# Nanobody design against a YozE SAM-like domain

The target is a YozE SAM-like domain-containing protein from an Anaerolineales bacterium.

Target sequence: MKFKEWLLKQKERKDSVGTLARALADVDPRKFGRDSRRRKPDEHRRWARIVTRYGTMAHVQAFNQAWREFSKTQASREKTA

Starting nanobody, numbered sequentially along the chain: QVQLQESGGGLVQAGGSLRLSCAAAGRISRLINIGWFRQAPGKEREFVGTMRWFSGTTYYADSVKGRFIISRDNAKNTVYLQMNSLKPEDTAVYYCAANRVFSPEEEYYVYWGQGTQVTVSS

All structures and outcomes here are computed predictions, not experimental measurements.

## Step 1: Phe54→Gly

The binder's Phe54, in CDR2, rests against Asp26, Val27 and Phe32, all loop residues of the target. With glycine in its place, predicted affinity is far lower than for the starting sequence, which stays as the parent sequence. The model can no longer place the binder reliably, probably because glycine leaves no side chain to cover the nonpolar Val27 and Phe32.

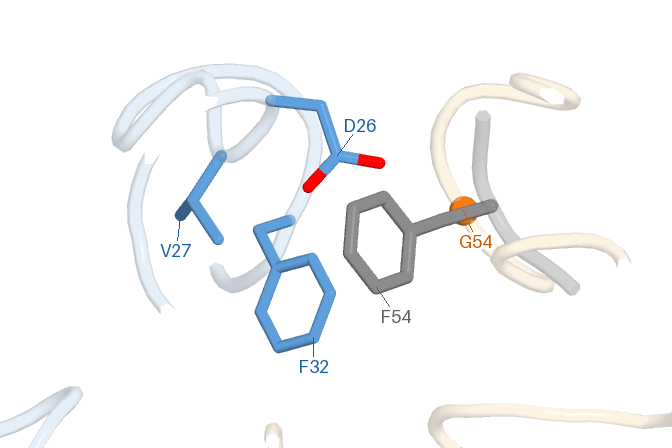
Phe54→Gly beside target Asp26, Val27 and Phe32, with the old side chain in gray, the new one in orange and target residues in blue. In every panel, a dashed line is a polar contact in that particular model; a bond that most other predictions lack is treated as absent in the text.

## Step 2: Phe54→Leu and Arg100→Asp

The binder's Phe54 becomes leucine, while Arg100 in CDR3, which only grazes target Tyr54, becomes aspartate. The predicted effect is strongly negative, and neither mutation is kept. No dependable complex emerges. Leucine is hydrophobic but may be a poor substitute for a flat ring, although the charge reversal at 100 could also be responsible.

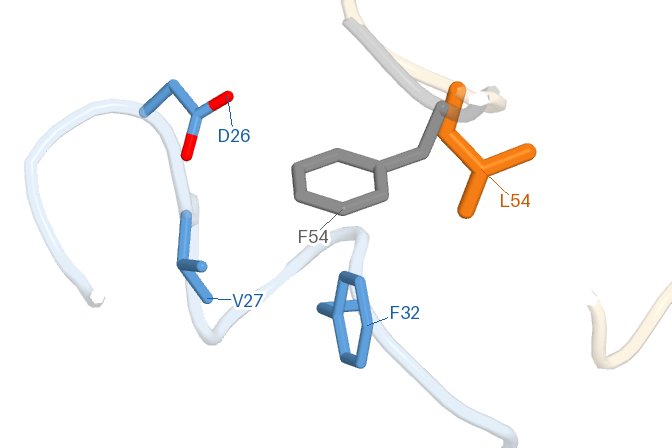
Phe54→Leu, overlaid on the parent's pose, with target Asp26, Val27 and Phe32.

## Step 3: Glu105→Ala

Glu105, in the binder's CDR3, has no lasting contact with the target. The alanine variant is superior by the score and becomes the parent sequence. Ala105 also stays clear of the target, so contacts do not explain the gain. Removing a charge might affect the loop indirectly.

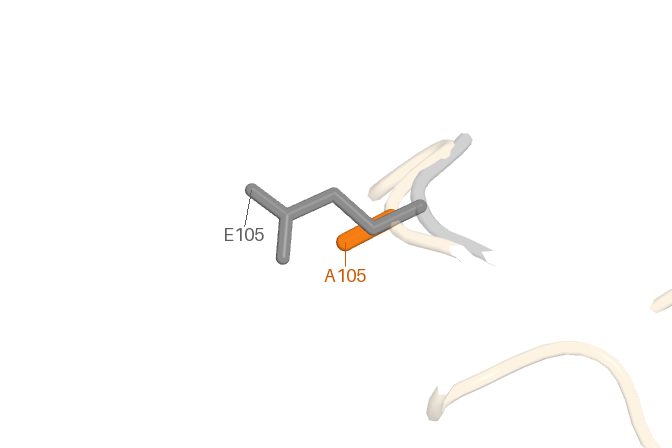
Glu105→Ala, with no target residue near enough to be drawn.

## Step 4: Ile32→Leu and Phe54→Gln

The binder's Ile32, in CDR1, lies against target Phe32 and Tyr54, and the binder's Phe54 covers the neighboring loop patch. With both replaced, the design is much less likely to bind, by the model, and is set aside. Its placement is uncertain. A polar glutamine seems ill suited to Val27 and Phe32, but the altered branching at binder position 32 may contribute too.

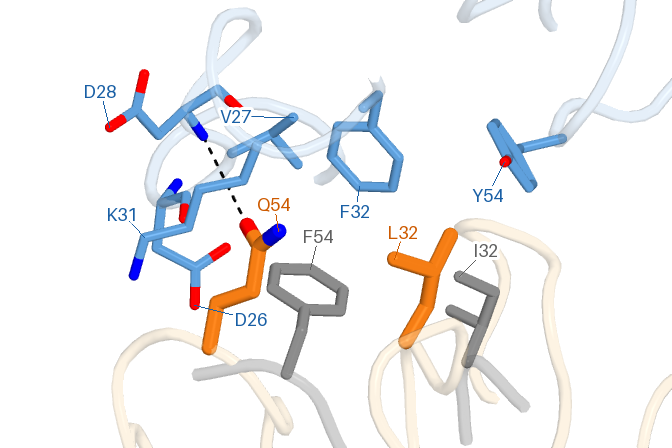
Phe54→Gln and Ile32→Leu among target Asp26, Val27, Asp28, Lys31, Phe32 and Tyr54.

## Step 5: Phe102→Tyr

In the parent sequence, Phe102 of CDR3 nestles among target Leu24, Val27, Ile50 and Tyr54, and its backbone hydrogen bonds to that of Tyr54. Tyrosine adds only a hydroxyl, yet predicted affinity is far lower and phenylalanine stays. The model finds no convincing binding mode. The pocket is largely nonpolar and probably offers the hydroxyl neither room nor a partner.

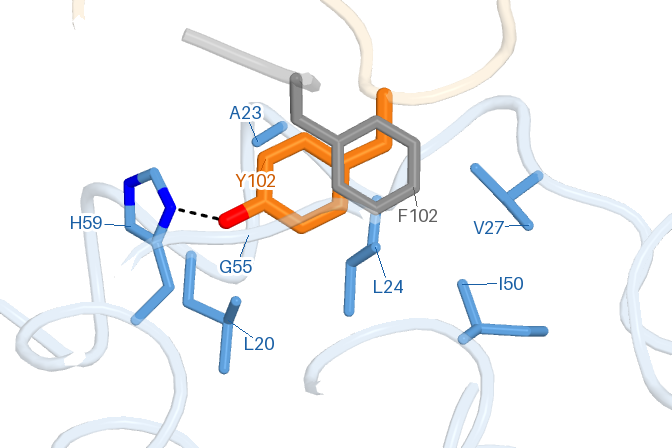
Phe102→Tyr with target Leu20, Ala23, Leu24, Val27, Ile50, Gly55 and His59.

## Step 6: Ile32→Glu and Val101→Met

Both of these binder residues lean on target Tyr54, and Ile32 also touches target Phe32. The double mutant is far inferior by the score and is dropped. It has no trustworthy docked structure. A carboxylate against two aromatic rings is a plausible cause, since burying a charge is costly, but its effect cannot be separated from that of the methionine.

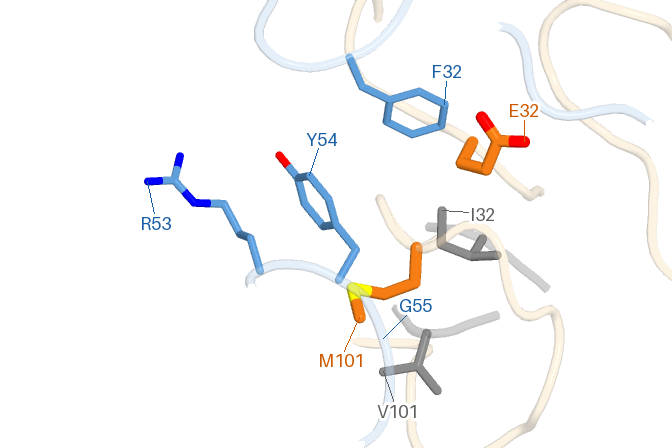
Val101→Met and Ile32→Glu near target Phe32, Arg53, Tyr54 and Gly55.

## Step 7: Phe102→Ala

This mutation trims the binder's ring among target Leu24, Val27, Ile50 and Tyr54 to a methyl group. The predicted effect is large and negative, so the parent sequence stands. The binder's position becomes unclear. Alanine could in principle make the same backbone hydrogen bond, which suggests that the side chain must also fill the pocket.

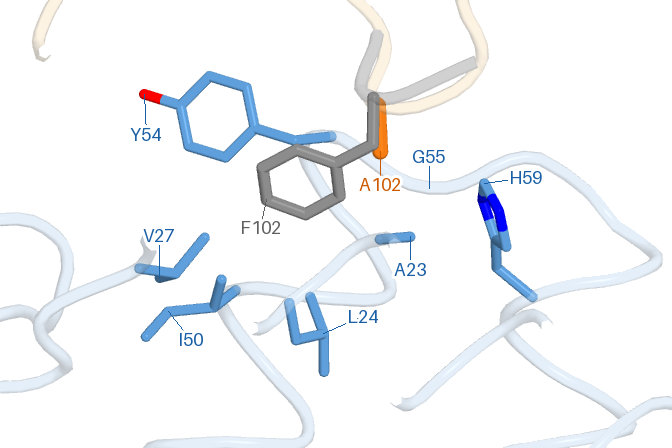
Phe102→Ala, overlaid on the parent's pose, with target Ala23, Leu24, Val27, Ile50, Tyr54, Gly55 and His59.

## Step 8: Val101→Leu

The binder's Val101 sits against target Tyr54. With leucine, predicted affinity is essentially unchanged, and valine is retained. Leu101 makes the same contact, so the extra carbon apparently finds nothing more to engage. This position looks more forgiving than its neighbor, Phe102.

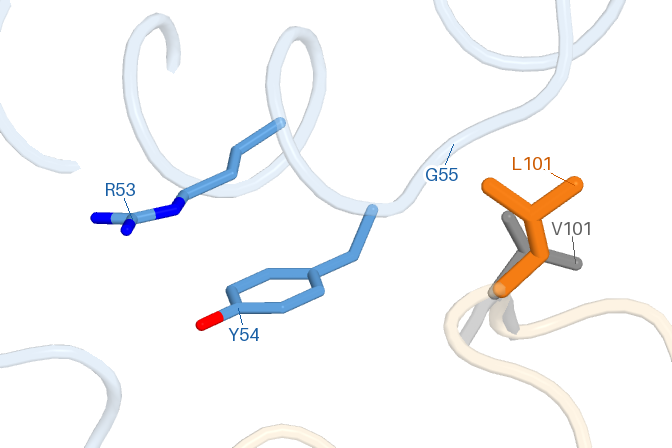
Val101→Leu next to target Arg53, Tyr54 and Gly55.

## Step 9: Phe102→Gly and Tyr108→His

The binder's Phe102 occupies the hydrophobic pocket, and Tyr108, further along CDR3, rests on target Thr56. The variant with both mutations is far less likely to bind, by the model, and is discarded. No reliable arrangement is found. Given the alanine result, an emptied pocket could account for this, leaving the histidine's effect unknown.

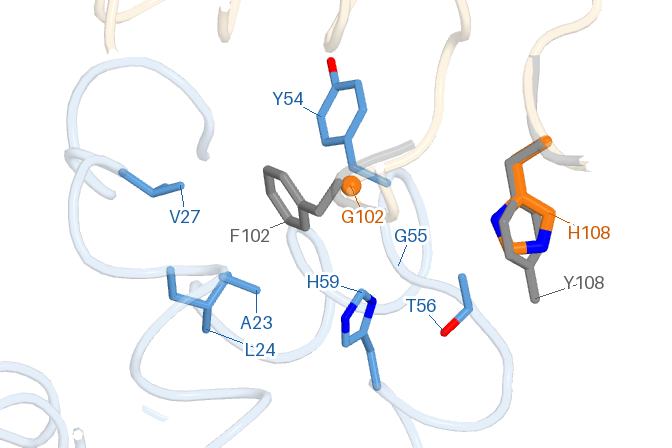
Phe102→Gly and Tyr108→His, overlaid on the parent's pose, with target Ala23, Leu24, Val27, Tyr54, Gly55, Thr56 and His59.

## Step 10: Arg30→Thr and Pro104→Ile

The binder's Arg30, in CDR1, presses against target Arg53, bringing two positive charges together, while Pro104 in CDR3 makes no persistent contact. Predicted affinity is higher, and both mutations enter the parent sequence.

Neither new residue touches the target steadily, but Phe102 regains a contact with target Phe32 that it had in the starting design. Relief of charge repulsion is a likely explanation. Replacing proline may also let CDR3 settle differently, and this step cannot tell the two apart.

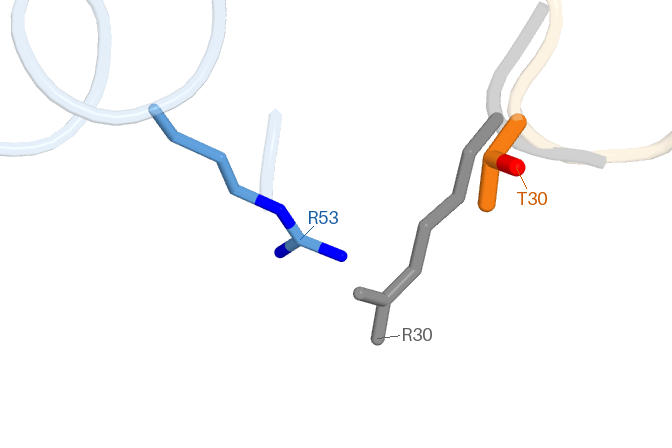
Arg30→Thr near target Arg53.

## Step 11: Phe102→Asp

The binder's Phe102 now touches target Leu24, Val27, Phe32, Ile50 and Tyr54. Aspartate makes the design far inferior by the score and is not adopted. The model cannot settle on a complex. A short, charged side chain would both underfill the pocket and give up its water with little in return.

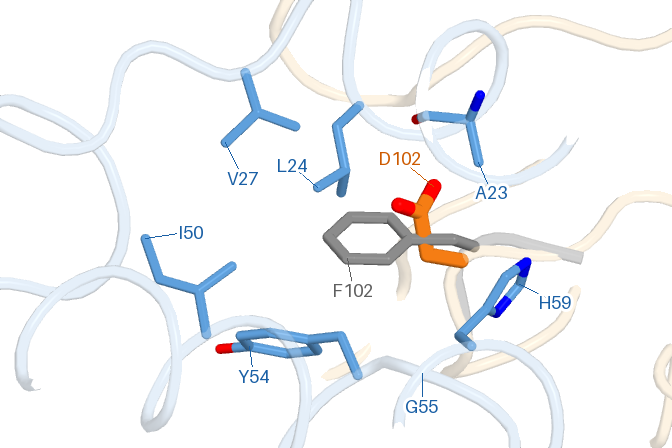
Phe102→Asp, overlaid on the parent's pose, with target Ala23, Leu24, Val27, Ile50, Tyr54, Gly55 and His59.

## Step 12: Val101→Thr and Ala105→Glu

Threonine replaces the binder's Val101, which contacts target Tyr54, and the noncontacting Ala105 reverts to glutamate. The predicted effect is about neutral, and the parent sequence is unchanged.

Thr101 only brushes Tyr54, and Glu105 remains away from the target. Close packing by valine therefore seems dispensable. The earlier benefit of Ala105 may depend on context, or the two mutations may offset each other.

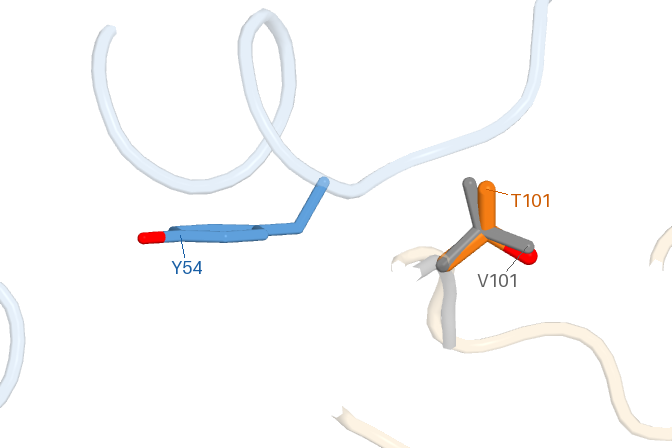
Val101→Thr beside target Tyr54.

## Step 13: Tyr59→Val, Val101→Asn and Val110→Gly

The binder's Tyr59, in CDR2, lightly touches target Arg22 and Asp26. In CDR3, Val101 lies on target Tyr54 and Val110 has no stable contact. The triple mutant is more likely to bind, by the model, and becomes the parent sequence.

Asn101 hydrogen bonds to the backbone of target Tyr54 and Gly55 and sits against Gly55. Val59 and Gly110 make no lasting contacts, and the binder's Thr57 stops packing against target Asp26. An amide suits the exposed backbone where the target's helix gives way to a loop. The new bonds are thus a plausible source of the gain, though no variant isolates them.

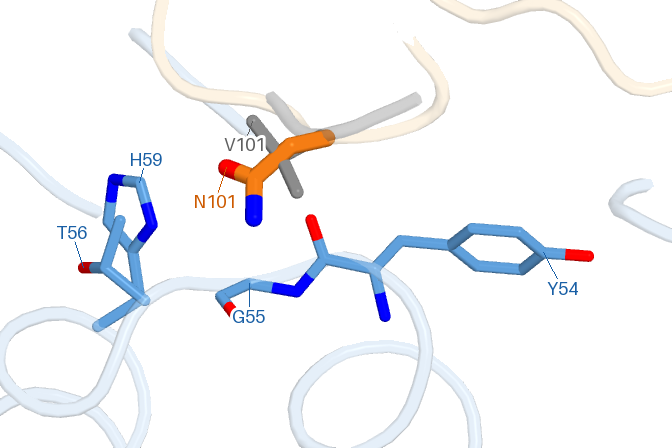
Val101→Asn with target Tyr54, Gly55, Thr56 and His59.

## Step 14: Arg52→Asn

The binder's Arg52, in CDR2, lies against target Asp26, forms a salt bridge with it and hydrogen bonds to the backbone of Ala23. With asparagine, predicted affinity is much lower, so arginine stays.

Asn52 has no steady hold on the target, and the binder's Phe54 also loses contact with Asp26 and Val27. Asparagine lacks arginine's reach and charge, and the wider loss suggests that Arg52 helps hold CDR2 against the target.

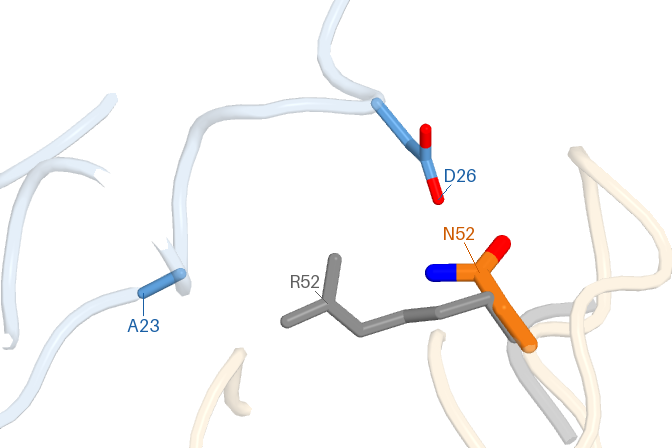
Arg52→Asn near target Ala23 and Asp26.

## Step 15: Arg52→Phe, Phe102→Ser and Tyr108→Trp

These mutations replace the binder's salt bridge partner for target Asp26, its ring in the pocket and its contact with target Thr56. Their predicted effect is strongly negative, and none is carried forward. The binding mode is unresolved. Phenylalanine cannot form the salt bridge and serine is small and polar, so either could suffice, and little can be said about tryptophan.

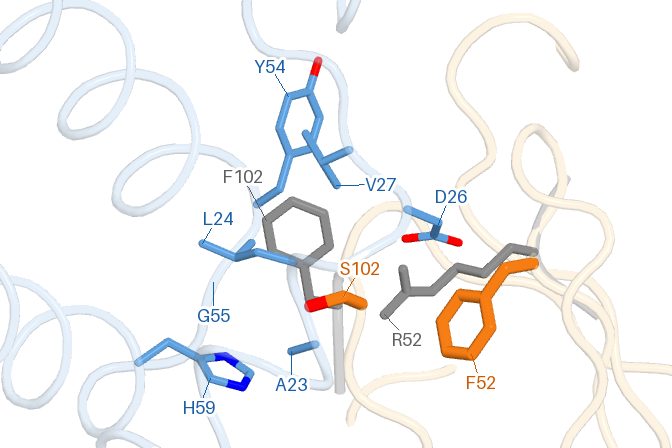
Phe102→Ser and Arg52→Phe, overlaid on the parent's pose, with target Ala23, Leu24, Asp26, Val27, Tyr54, Gly55 and His59.

## Step 16: Phe54→Gln, Ser103→Gly and Tyr108→Phe

The binder's Phe54 covers target Asp26, Val27 and Phe32, Ser103 skims Thr56 and His59, and Tyr108 rests on Thr56. By the score, the variant is far inferior, and the parent sequence is kept.

Gly103 and Phe108 preserve the contacts of the residues they replace. Gln54, however, no longer engages the target consistently, and Asn101 loses its hydrogen bond and packing with target Gly55. The missing ring at 54 is the likeliest cause, in line with step 1, though glycine could also loosen CDR3.

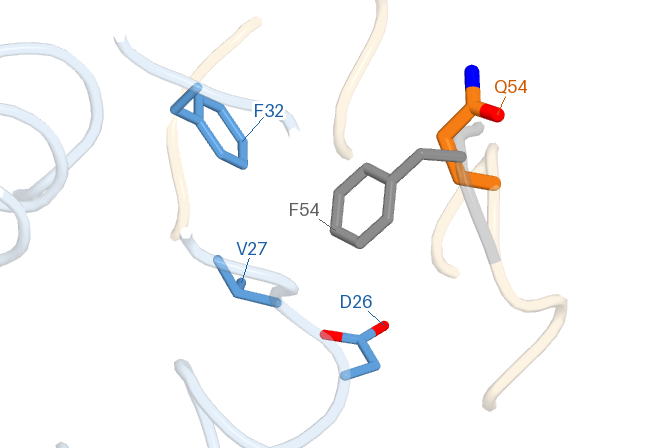
Phe54→Gln with target Asp26, Val27 and Phe32.

## Step 17: Phe102→Asp

The mutation from step 11 recurs, now beside Asn101, with the binder's Phe102 making the same pocket contacts as it did then. The variant is much less likely to bind, by the model, and is dropped. Again no credible complex forms, suggesting that the neighboring hydrogen bonds cannot make up for a charge in a nonpolar pocket.

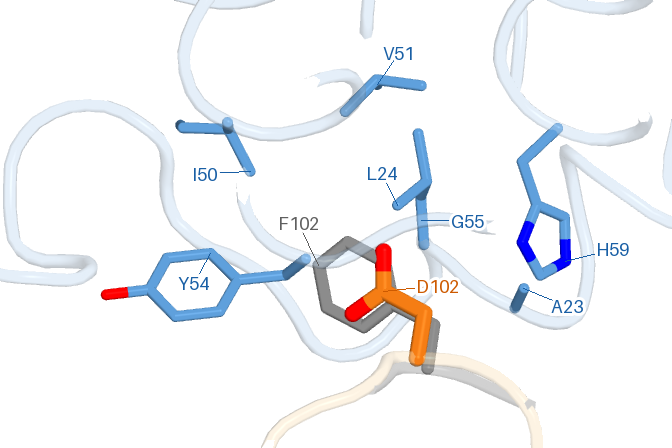
Phe102→Asp, overlaid on the parent's pose, with target Ala23, Leu24, Ile50, Val51, Tyr54, Gly55 and His59.

## Step 18: Phe102→Met, Ser103→Thr and Tyr108→Arg

In the binder's CDR3, Phe102 fills the pocket, Ser103 lightly meets target Thr56 and His59, and Tyr108 lies on Thr56. Predicted affinity is far lower with these mutations, and they are not kept. The model gives no firm placement. Flexible methionine may fail to reproduce the ring's shape despite being hydrophobic, but the other two mutations could share the blame.

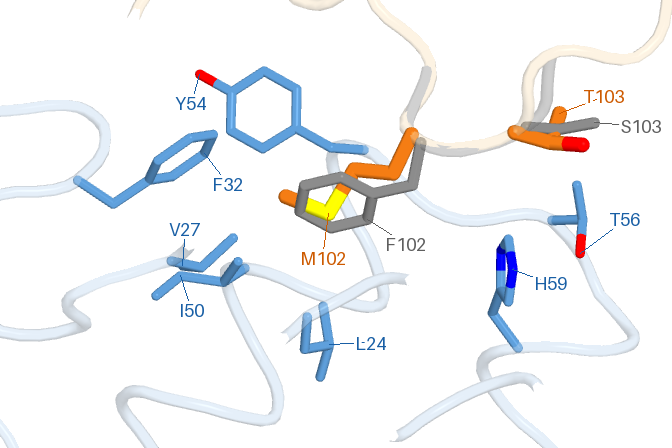
Phe102→Met and Ser103→Thr, overlaid on the parent's pose, with target Leu24, Val27, Phe32, Ile50, Tyr54, Thr56 and His59.

## The resulting design

The best design is the one from step 13, carrying Arg30→Thr, Tyr59→Val, Val101→Asn, Pro104→Ile, Glu105→Ala and Val110→Gly. Its predicted affinity is far higher than that of the starting nanobody, and the model is confident in its interface.

Final sequence: QVQLQESGGGLVQAGGSLRLSCAAAGRISTLINIGWFRQAPGKEREFVGTMRWFSGTTVYADSVKGRFIISRDNAKNTVYLQMNSLKPEDTAVYYCAANRNFSIAEEYYGYWGQGTQVTVSS

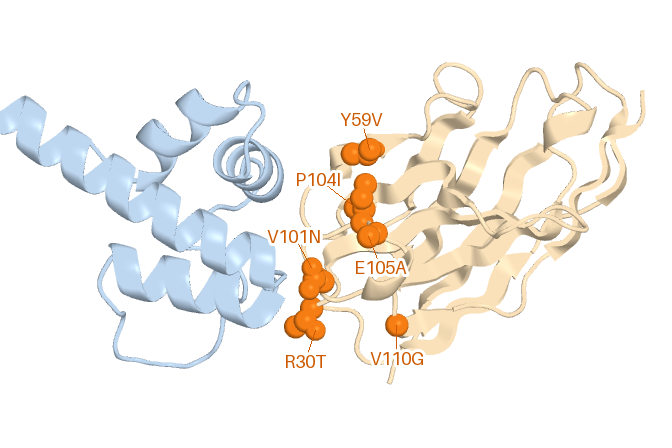
The whole final complex, with the target in pale blue, the binder in pale orange and side chains that differ from the start as orange spheres.

## What the target wants from a binder

The predictions favor phenylalanine at binder position 102, in the pocket formed by target Leu24, Val27, Phe32, Ile50 and Tyr54, with a backbone hydrogen bond to Tyr54. Even tyrosine does poorly there, as do alanine and aspartate. They also favor phenylalanine at binder position 54, over target Val27 and Phe32, and the long, positive Arg52, reaching target Asp26 and the Ala23 backbone. Removing either ring or the salt bridge is the main thing to avoid.

Around this core, the binder's Ser55 hydrogen bonds to target Asp26, Ile32 lies on target Phe32 and Tyr54, and Tyr108 rests on target Thr56. None is mutated alone, so their requirements are less certain. Binder position 101 accepts several side chains, and the best design has asparagine there, bonding to the target's backbone at Tyr54 and Gly55.

The predictions also tentatively favor keeping positive charge away from target Arg53. The binder's Arg27 is close to it in the final model, and the effect of replacing that residue is untested.